Editing an antibody Fv against a Nif11 family protein

The target is a Nif11 family protein from Thiobacillus sp.: MLKAALERDTQNRPFEKSIKQFGEIVMAEPALLAKLEETRDANSFIATYCKLASEKGIHFTPDDMRIVVQEQKQGSNWVIPKAVLNIVRERF

The starting Fv, with its heavy chain (HC) and light chain (LC) each numbered sequentially: VH: EVQLLESGGGLVQPGGSLRLSCAASGFTLDDYEMNWVRQAPGKGLEWVSSIKNKNGKTYYADSVKGRFTISRDNSKNTLYLQMNSLRAEDTAVYYCAGSVLSDDSYVWGQGTTVTVSS VL: DIQMTQSPSSLSASVGDRVTITCRSSQRISDFLNWYQQKPGKAPKLLIFVADFLTSGVPSRFRGSGSETDFTLTISGLQPEDSATYYCQQFRSDSWTFGGGTKVEIK

Predicted complex (target, then binder):
Amino acid sequence: MLKAALERDTQNRPFEKSIKQFGEIVMAEPALLAKLEETRDANSFIATYCKLASEKGIHFTPDDMRIVVQEQKQGSNWVIPKAVLNIVRERF
Amino acid sequence: EVQLLESGGGLVQPGGSLRLSCAASGFTLDDYEMNWVRQAPGKGLEWVSSIKNKNGKTYYADSVKGRFTISRDNSKNTLYLQMNSLRAEDTAVYYCAGSVLSDDSYVWGQGTTVTVSS
Amino acid sequence: DIQMTQSPSSLSASVGDRVTITCRSSQRISDFLNWYQQKPGKAPKLLIFVADFLTSGVPSRFRGSGSETDFTLTISGLQPEDSATYYCQQFRSDSWTFGGGTKVEIK
């Protein structure tokens, strides 16, 4: 059961691991969190998250982020850290 | 599919009032910042007003402050612009727009025309 | 308060040409700038958001660049359907500001 769920995630949505990995870096670096706090809306948060991750060698797209953000807004995943979402909560 | 549809435009005399509506479908309007933008005939785009998601804080261009009021009715999923003390320079096509979670990233309506003329 | 100066106000170019439109802000706006295309009688259409992200479905001949105060929209290999007016827009502040527009005509 658990093994099959992990295989589906890896096969279908590799960007979830990348988004989660970058989220851990954000939590470790106050400067990144500060840049995300400057964003103005949902789409600028998504774009900035992608740009900052790319600077760290971690790649995912705005479309990947829209899937994750929408699912977290609905409570169906936990890929982005709560502290990051709390900063941008009013944008969603 | 997300959509915005404006209505309520028309011909109005100077000093009159008009209320524009913008019906949203495919998303919950209260979740996003919403804006009114206008375009006078042959002119560029001019931002008019915004209302922030959730807390409902409002912002206005100097040209309309005190005369226009942006609002929303979440039960109808509809954005409004109440326009009072209309002037000839308010003649324009009025669009509603918002930065929503969609493939287009920003959604615009097709616009509604307001003509202020004696 | 944040003014956007867009140039040129109009241009005429041939199919296949490379076209460059510039936008300068009166204050630093990071990369919080959008580009719109508008055809007569139609609503604006978002082309580029956050300075350099291409909106889904927009042809790759469109490219955005720049940050802070100086921004550029480039069309590489101009096509007949690109005849339109283009606007930049800042969203760094709570009130939006648009550039004056650039009308692009096909020669």

All structures and binding effects described here are inferred by computation, not observed in experiments.

Variant 1. Our calculations indicate that HC S105G, in CDR-H3, is neutral toward complex formation relative to the starting design, our first reference. Glycine keeps the backbone hydrogen bond to target Asn43 but loses serine's bond to target Arg66, which therefore seems dispensable here. The reference stays.

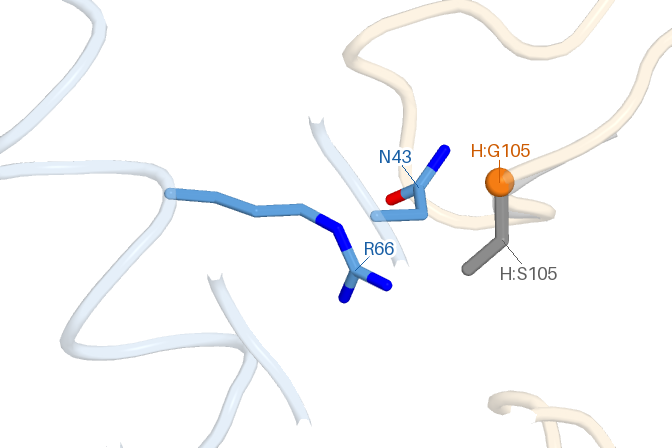
HC S105G beside target Asn43 and Arg66, with the old side chain gray, the new one orange and target residues blue. Here and below, any dashes link polar atoms that lie close in one sampled model; the text goes by what most predictions agree on, which may be fewer bonds.

Variant 2. HC D104P in CDR-H3 and LC F91H in CDR-L3 together yield a binder predicted to match the reference. Where HC Asp104 had no stable contact, proline meets target Arg66 and bonds through its backbone to target Asn43. LC His91 still lies against target Arg40 but trades target Ser44 for a hydrogen bond to target Asp41. HC Ser99 and Val100 lose their hydrogen bonds, so gains and losses may cancel. Neither edit is kept.

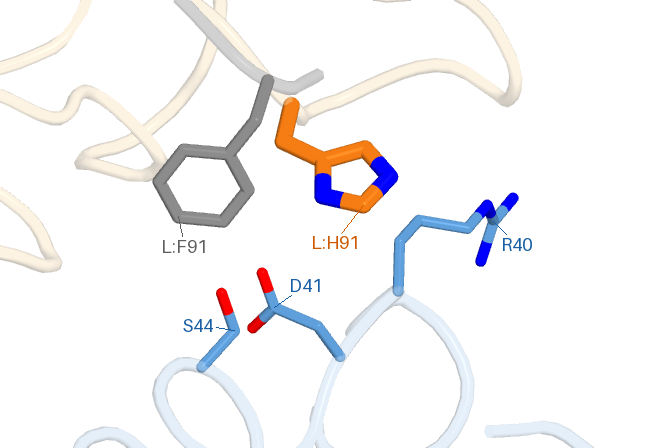
LC F91H with target Arg40, Asp41 and Ser44.

Variant 3. Against the reference, LC F91Y loses heavily on predicted affinity. The ring stays on target Arg40, but packing against target Ser44 becomes a hydrogen bond. LC contacts with target Lys35 appear, while HC Ser105 releases target Arg66. The added hydroxyl may need room that this site lacks, shifting the fit.

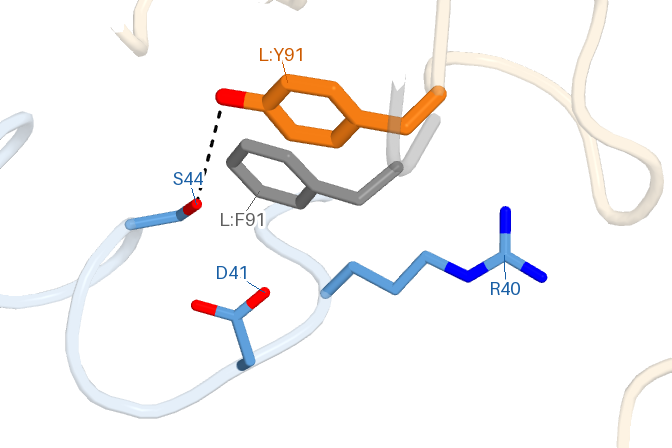
LC F91Y with target Arg40, Asp41 and Ser44.

Variant 4. The calculations indicate that HC L101F, in CDR-H3, strongly disfavors complex formation. Leucine rests against target Ala42, whereas the phenylalanine variant cannot be placed reliably on the target. A rigid ring may be too bulky here, though there are no contacts to confirm it.

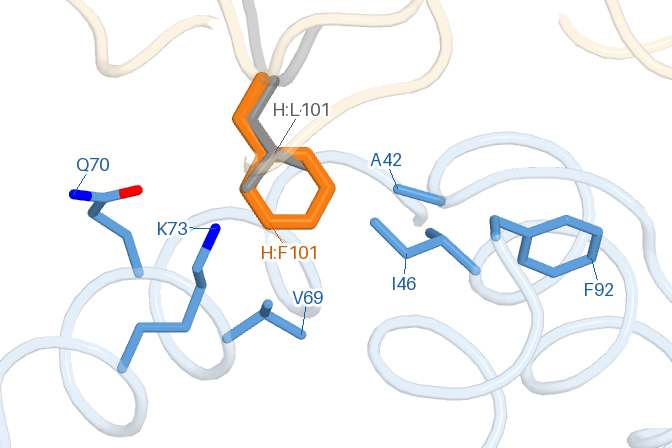
HC L101F with target Ala42, Ile46, Val69, Gln70, Lys73 and Phe92.

Variant 5. LC D94T, in CDR-L3, yields a binder expected to be about as tight as the reference. A salt bridge to target Arg40 becomes a hydrogen bond, suggesting that a neutral polar partner serves this arginine about equally well. The edit is not kept.

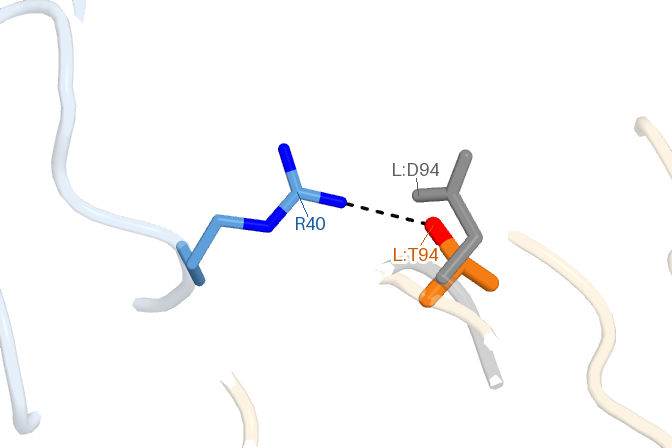
LC D94T beside target Arg40.

Variant 6. The HC S99V variant, edited in CDR-H3, falls far behind the reference on predicted affinity. Serine hydrogen-bonds to target Asp41 and Asn43; with valine, no dependable binding geometry emerges. A branched, nonpolar side chain may crowd this polar spot.

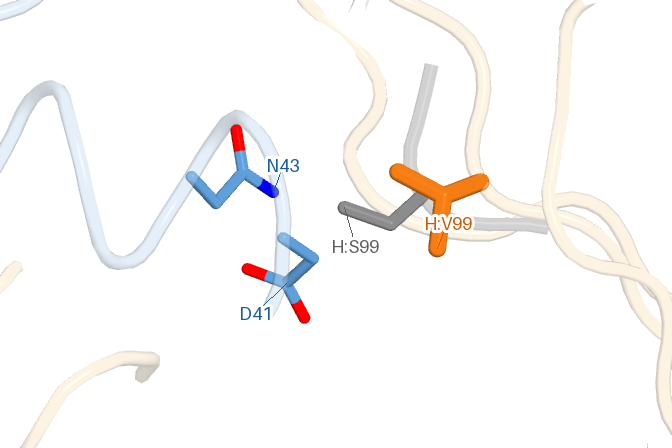
HC S99V with target Asp41 and Asn43.

Variant 7. By our calculations, HC V100Y with HC Y106L, both in CDR-H3, strongly disfavors complex formation. In the reference, the HC Val100 backbone bonds to target Asn43 and HC Tyr106 bonds to target Asp41. The variant's placement is uncertain. Added bulk at one position or the lost hydroxyl at the other could be responsible.

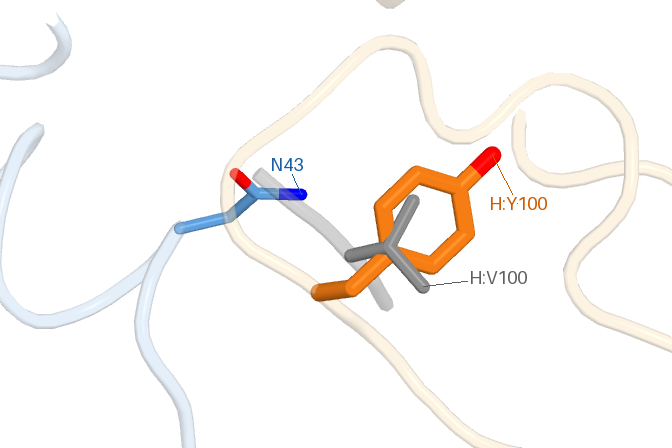
HC V100Y beside target Asn43.

Variant 8. HC L101I yields a much looser binder in the model. Isoleucine keeps target Ala42 and also reaches target Arg66, but the hydrogen bonds from HC Val100 to target Asn43 and HC Ser105 to target Arg66 disappear. Branching next to the backbone may disturb the loop, so shape seems to matter beyond hydrophobicity.

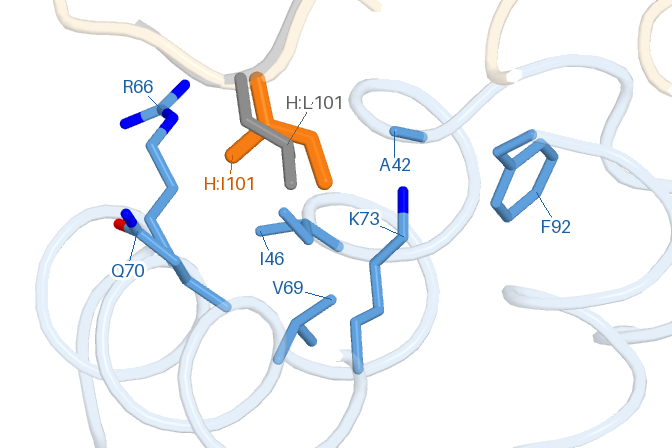
HC L101I with target Ala42, Ile46, Arg66, Val69, Gln70, Lys73 and Phe92.

Variant 9. Against the reference, LC S93Q in CDR-L3 loses on predicted affinity. Both serine and glutamine only graze target Arg40, so the longer side chain gains nothing. HC Val100 loses its backbone bond to target Asn43, but the local contacts do not explain why.

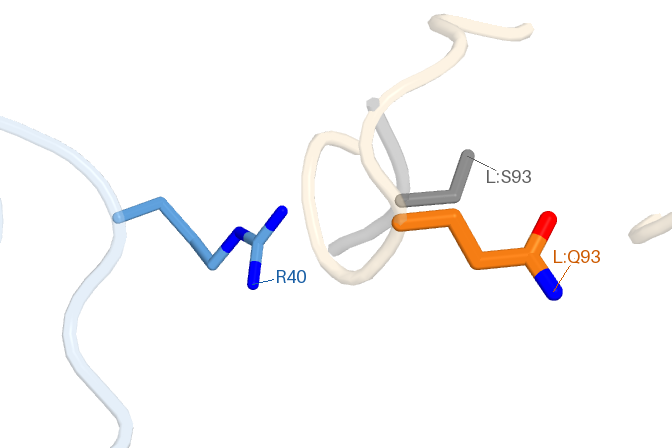
LC S93Q beside target Arg40.

Variant 10. Our calculations indicate that LC D52E in CDR-L2, combined with LC R92E in CDR-L3, strongly disfavors complex formation. In the reference, LC Asp52 forms a salt bridge with target Lys51, and LC Arg92 bonds through its backbone to target Arg40 despite their like charges. Two glutamates look complementary to these basic residues, yet no trustworthy complex results. Neither edit can be blamed individually.

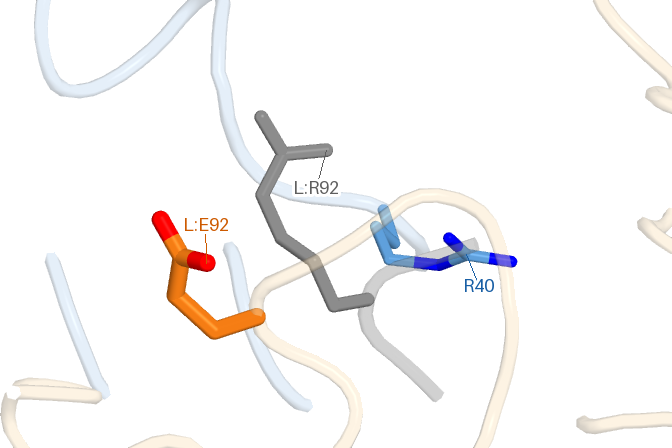
LC R92E beside target Arg40.

Variant 11. HC D31A in CDR-H1, together with LC F91Y, yields a far looser predicted binder. In the reference, HC Asp31 only brushes target Phe92, and LC Phe91 lies against target Arg40 and Ser44. The variant has no reliable docked arrangement. Tyrosine was already costly alone, so this says little about the alanine.

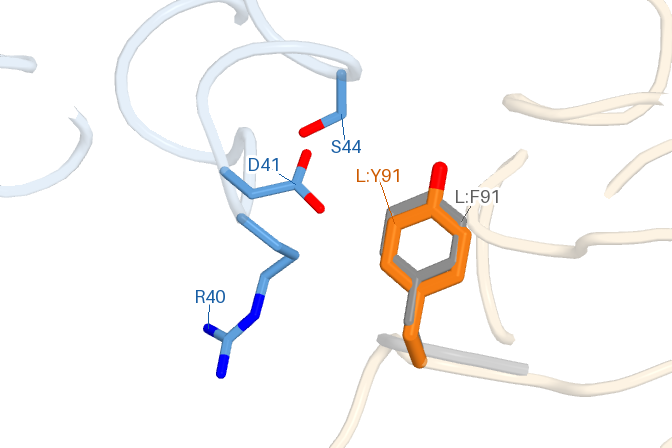
LC F91Y with target Arg40, Asp41 and Ser44, with the variant overlaid on the earlier design's pose.

Variant 12. Against the reference, LC T55Q in CDR-L2 wins on predicted affinity. Neither threonine nor glutamine holds a lasting contact with the target. Elsewhere, HC Tyr106 settles against target Asn43 and HC Leu101 leaves target Ala42. The effect may be an indirect adjustment of CDR-H3, though the contacts do not establish a cause. This variant becomes the reference.

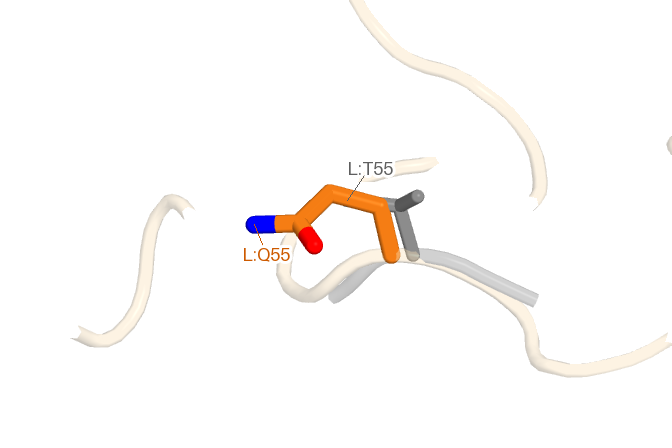
LC T55Q, with no target residue near enough to be drawn.

Variant 13. The calculations indicate that LC F32W, in CDR-L1, is neutral toward complex formation. Tryptophan covers the same target residues as phenylalanine: Glu38, Thr39, Arg40 and Ser44. This surface appears to accept either ring without rewarding extra size. The reference is unchanged.

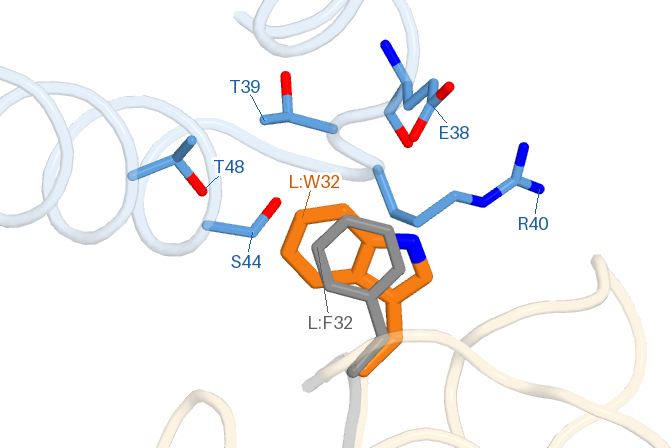
LC F32W with target Glu38, Thr39, Arg40, Ser44 and Thr48.

Variant 14. HC D103Q in CDR-H3, paired with LC F32W, yields a tighter predicted binder. HC Asp103 sat close to the equally negative target Asp63, whereas neutral glutamine lightly touches it and target Arg66. LC Trp32 adds a hydrogen bond to the target Glu38 backbone, while LC Val50 loses its backbone bond to target Lys51. Since tryptophan alone tied, relief of repulsion is the likelier explanation, although the edits may cooperate. Both enter the new reference.

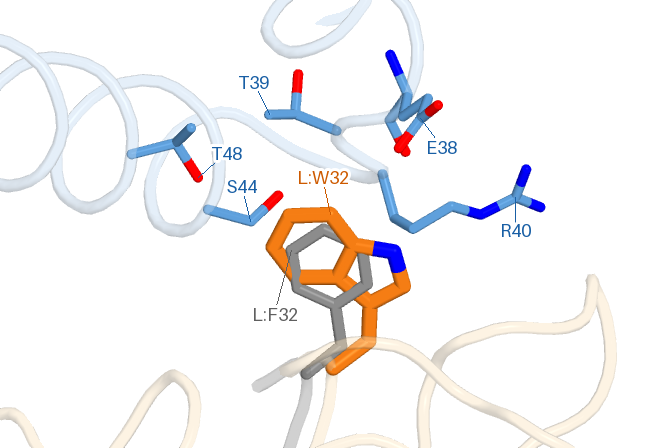
LC F32W with target Glu38, Thr39, Arg40, Ser44 and Thr48.

Variant 15. The LC R92G variant beats the reference on predicted affinity. Glycine removes a positive charge next to target Arg40 and makes little contact itself. The backbone bond from this position is replaced by bonds from LC Phe91 and Ser93, and HC Tyr32 gains contact with target Phe92. Less repulsion and a more flexible backbone may both help. Glutamate also removed the positive charge, but was bulkier and came with a second edit. This variant is the new reference.

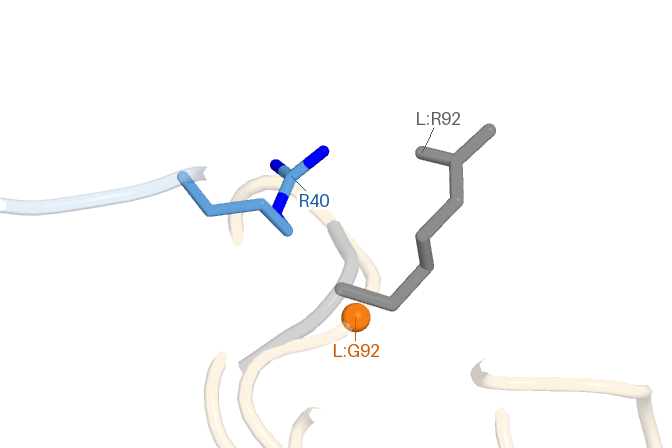
LC R92G beside target Arg40.

Variant 16. Our calculations indicate that HC L101G strongly disfavors complex formation. In the current reference, leucine nestles among target Arg66, Val69, Gln70 and Phe92; glycine retains only a glancing contact with target Arg66. HC Ser99 also releases target Asp41, and new hydrogen bonds to target Lys73 and Asn43 do not compensate. Taken with phenylalanine and isoleucine, this suggests a site that needs filling with leucine's particular shape.

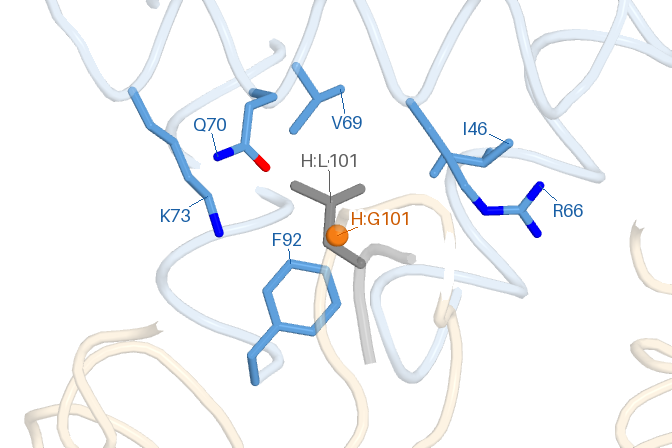
HC L101G with target Ile46, Arg66, Val69, Gln70, Lys73 and Phe92.

Variant 17. HC S99G yields a binder computed to be equivalent to the reference. The hydrogen bonds to target Asp41 and Asn43 vanish, along with a few packing contacts elsewhere. Since glycine is tolerated and valine was not, small size probably matters more here than the hydroxyl. Serine stays.

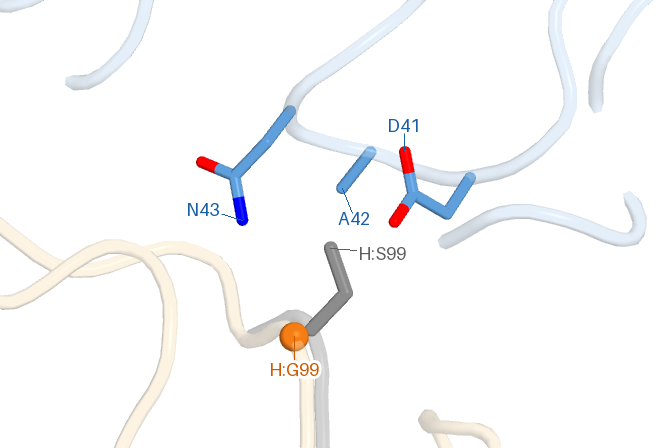
HC S99G with target Asp41, Ala42 and Asn43.

The best design overall is variant 15, which carries HC D103Q and LC F32W, T55Q and R92G. It has a confidently modelled interface and is predicted to bind far better than the starting Fv.

Its sequence is: VH: EVQLLESGGGLVQPGGSLRLSCAASGFTLDDYEMNWVRQAPGKGLEWVSSIKNKNGKTYYADSVKGRFTISRDNSKNTLYLQMNSLRAEDTAVYYCAGSVLSQDSYVWGQGTTVTVSS VL: DIQMTQSPSSLSASVGDRVTITCRSSQRISDWLNWYQQKPGKAPKLLIFVADFLQSGVPSRFRGSGSETDFTLTISGLQPEDSATYYCQQFGSDSWTFGGGTKVEIK

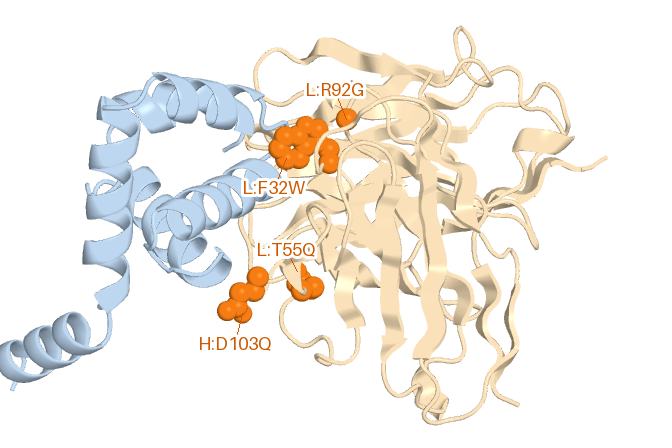
The final complex, with the target pale blue, the binder pale orange and the side chains that differ from the start as orange spheres.

The predictions favor a binder that surrounds target Arg40 through Ser44. CDR-H3 holds target Asn43 largely through backbone bonds, with a small residue at HC 99 and with HC Tyr106 bonding to target Asp41. Leucine is preferred at HC 101, against target Arg66, Val69, Gln70 and Phe92. Around target Arg40, the models favor an aromatic ring at LC 32, phenylalanine at LC 91, glycine at LC 92, serine at LC 93 and a hydrogen-bonding partner at LC 94. Glutamine at LC 55 appears to help indirectly.

The final model also pairs LC Asp31 and Asp52 with target Lys51, and lays LC Phe49, Val50 and Phe53 over the surface around target Ala47 and Pro62, though none of these positions was tested alone.

The predictions argue against valine at HC 99, tyrosine at LC 91, glutamine at LC 93, and phenylalanine, isoleucine or glycine at HC 101. They also lean away from like charges at HC 103, facing target Asp63, and at LC 92, facing target Arg40. On this target, preserving fit and easing repulsion appear more useful than adding bulk or hydrogen bonds.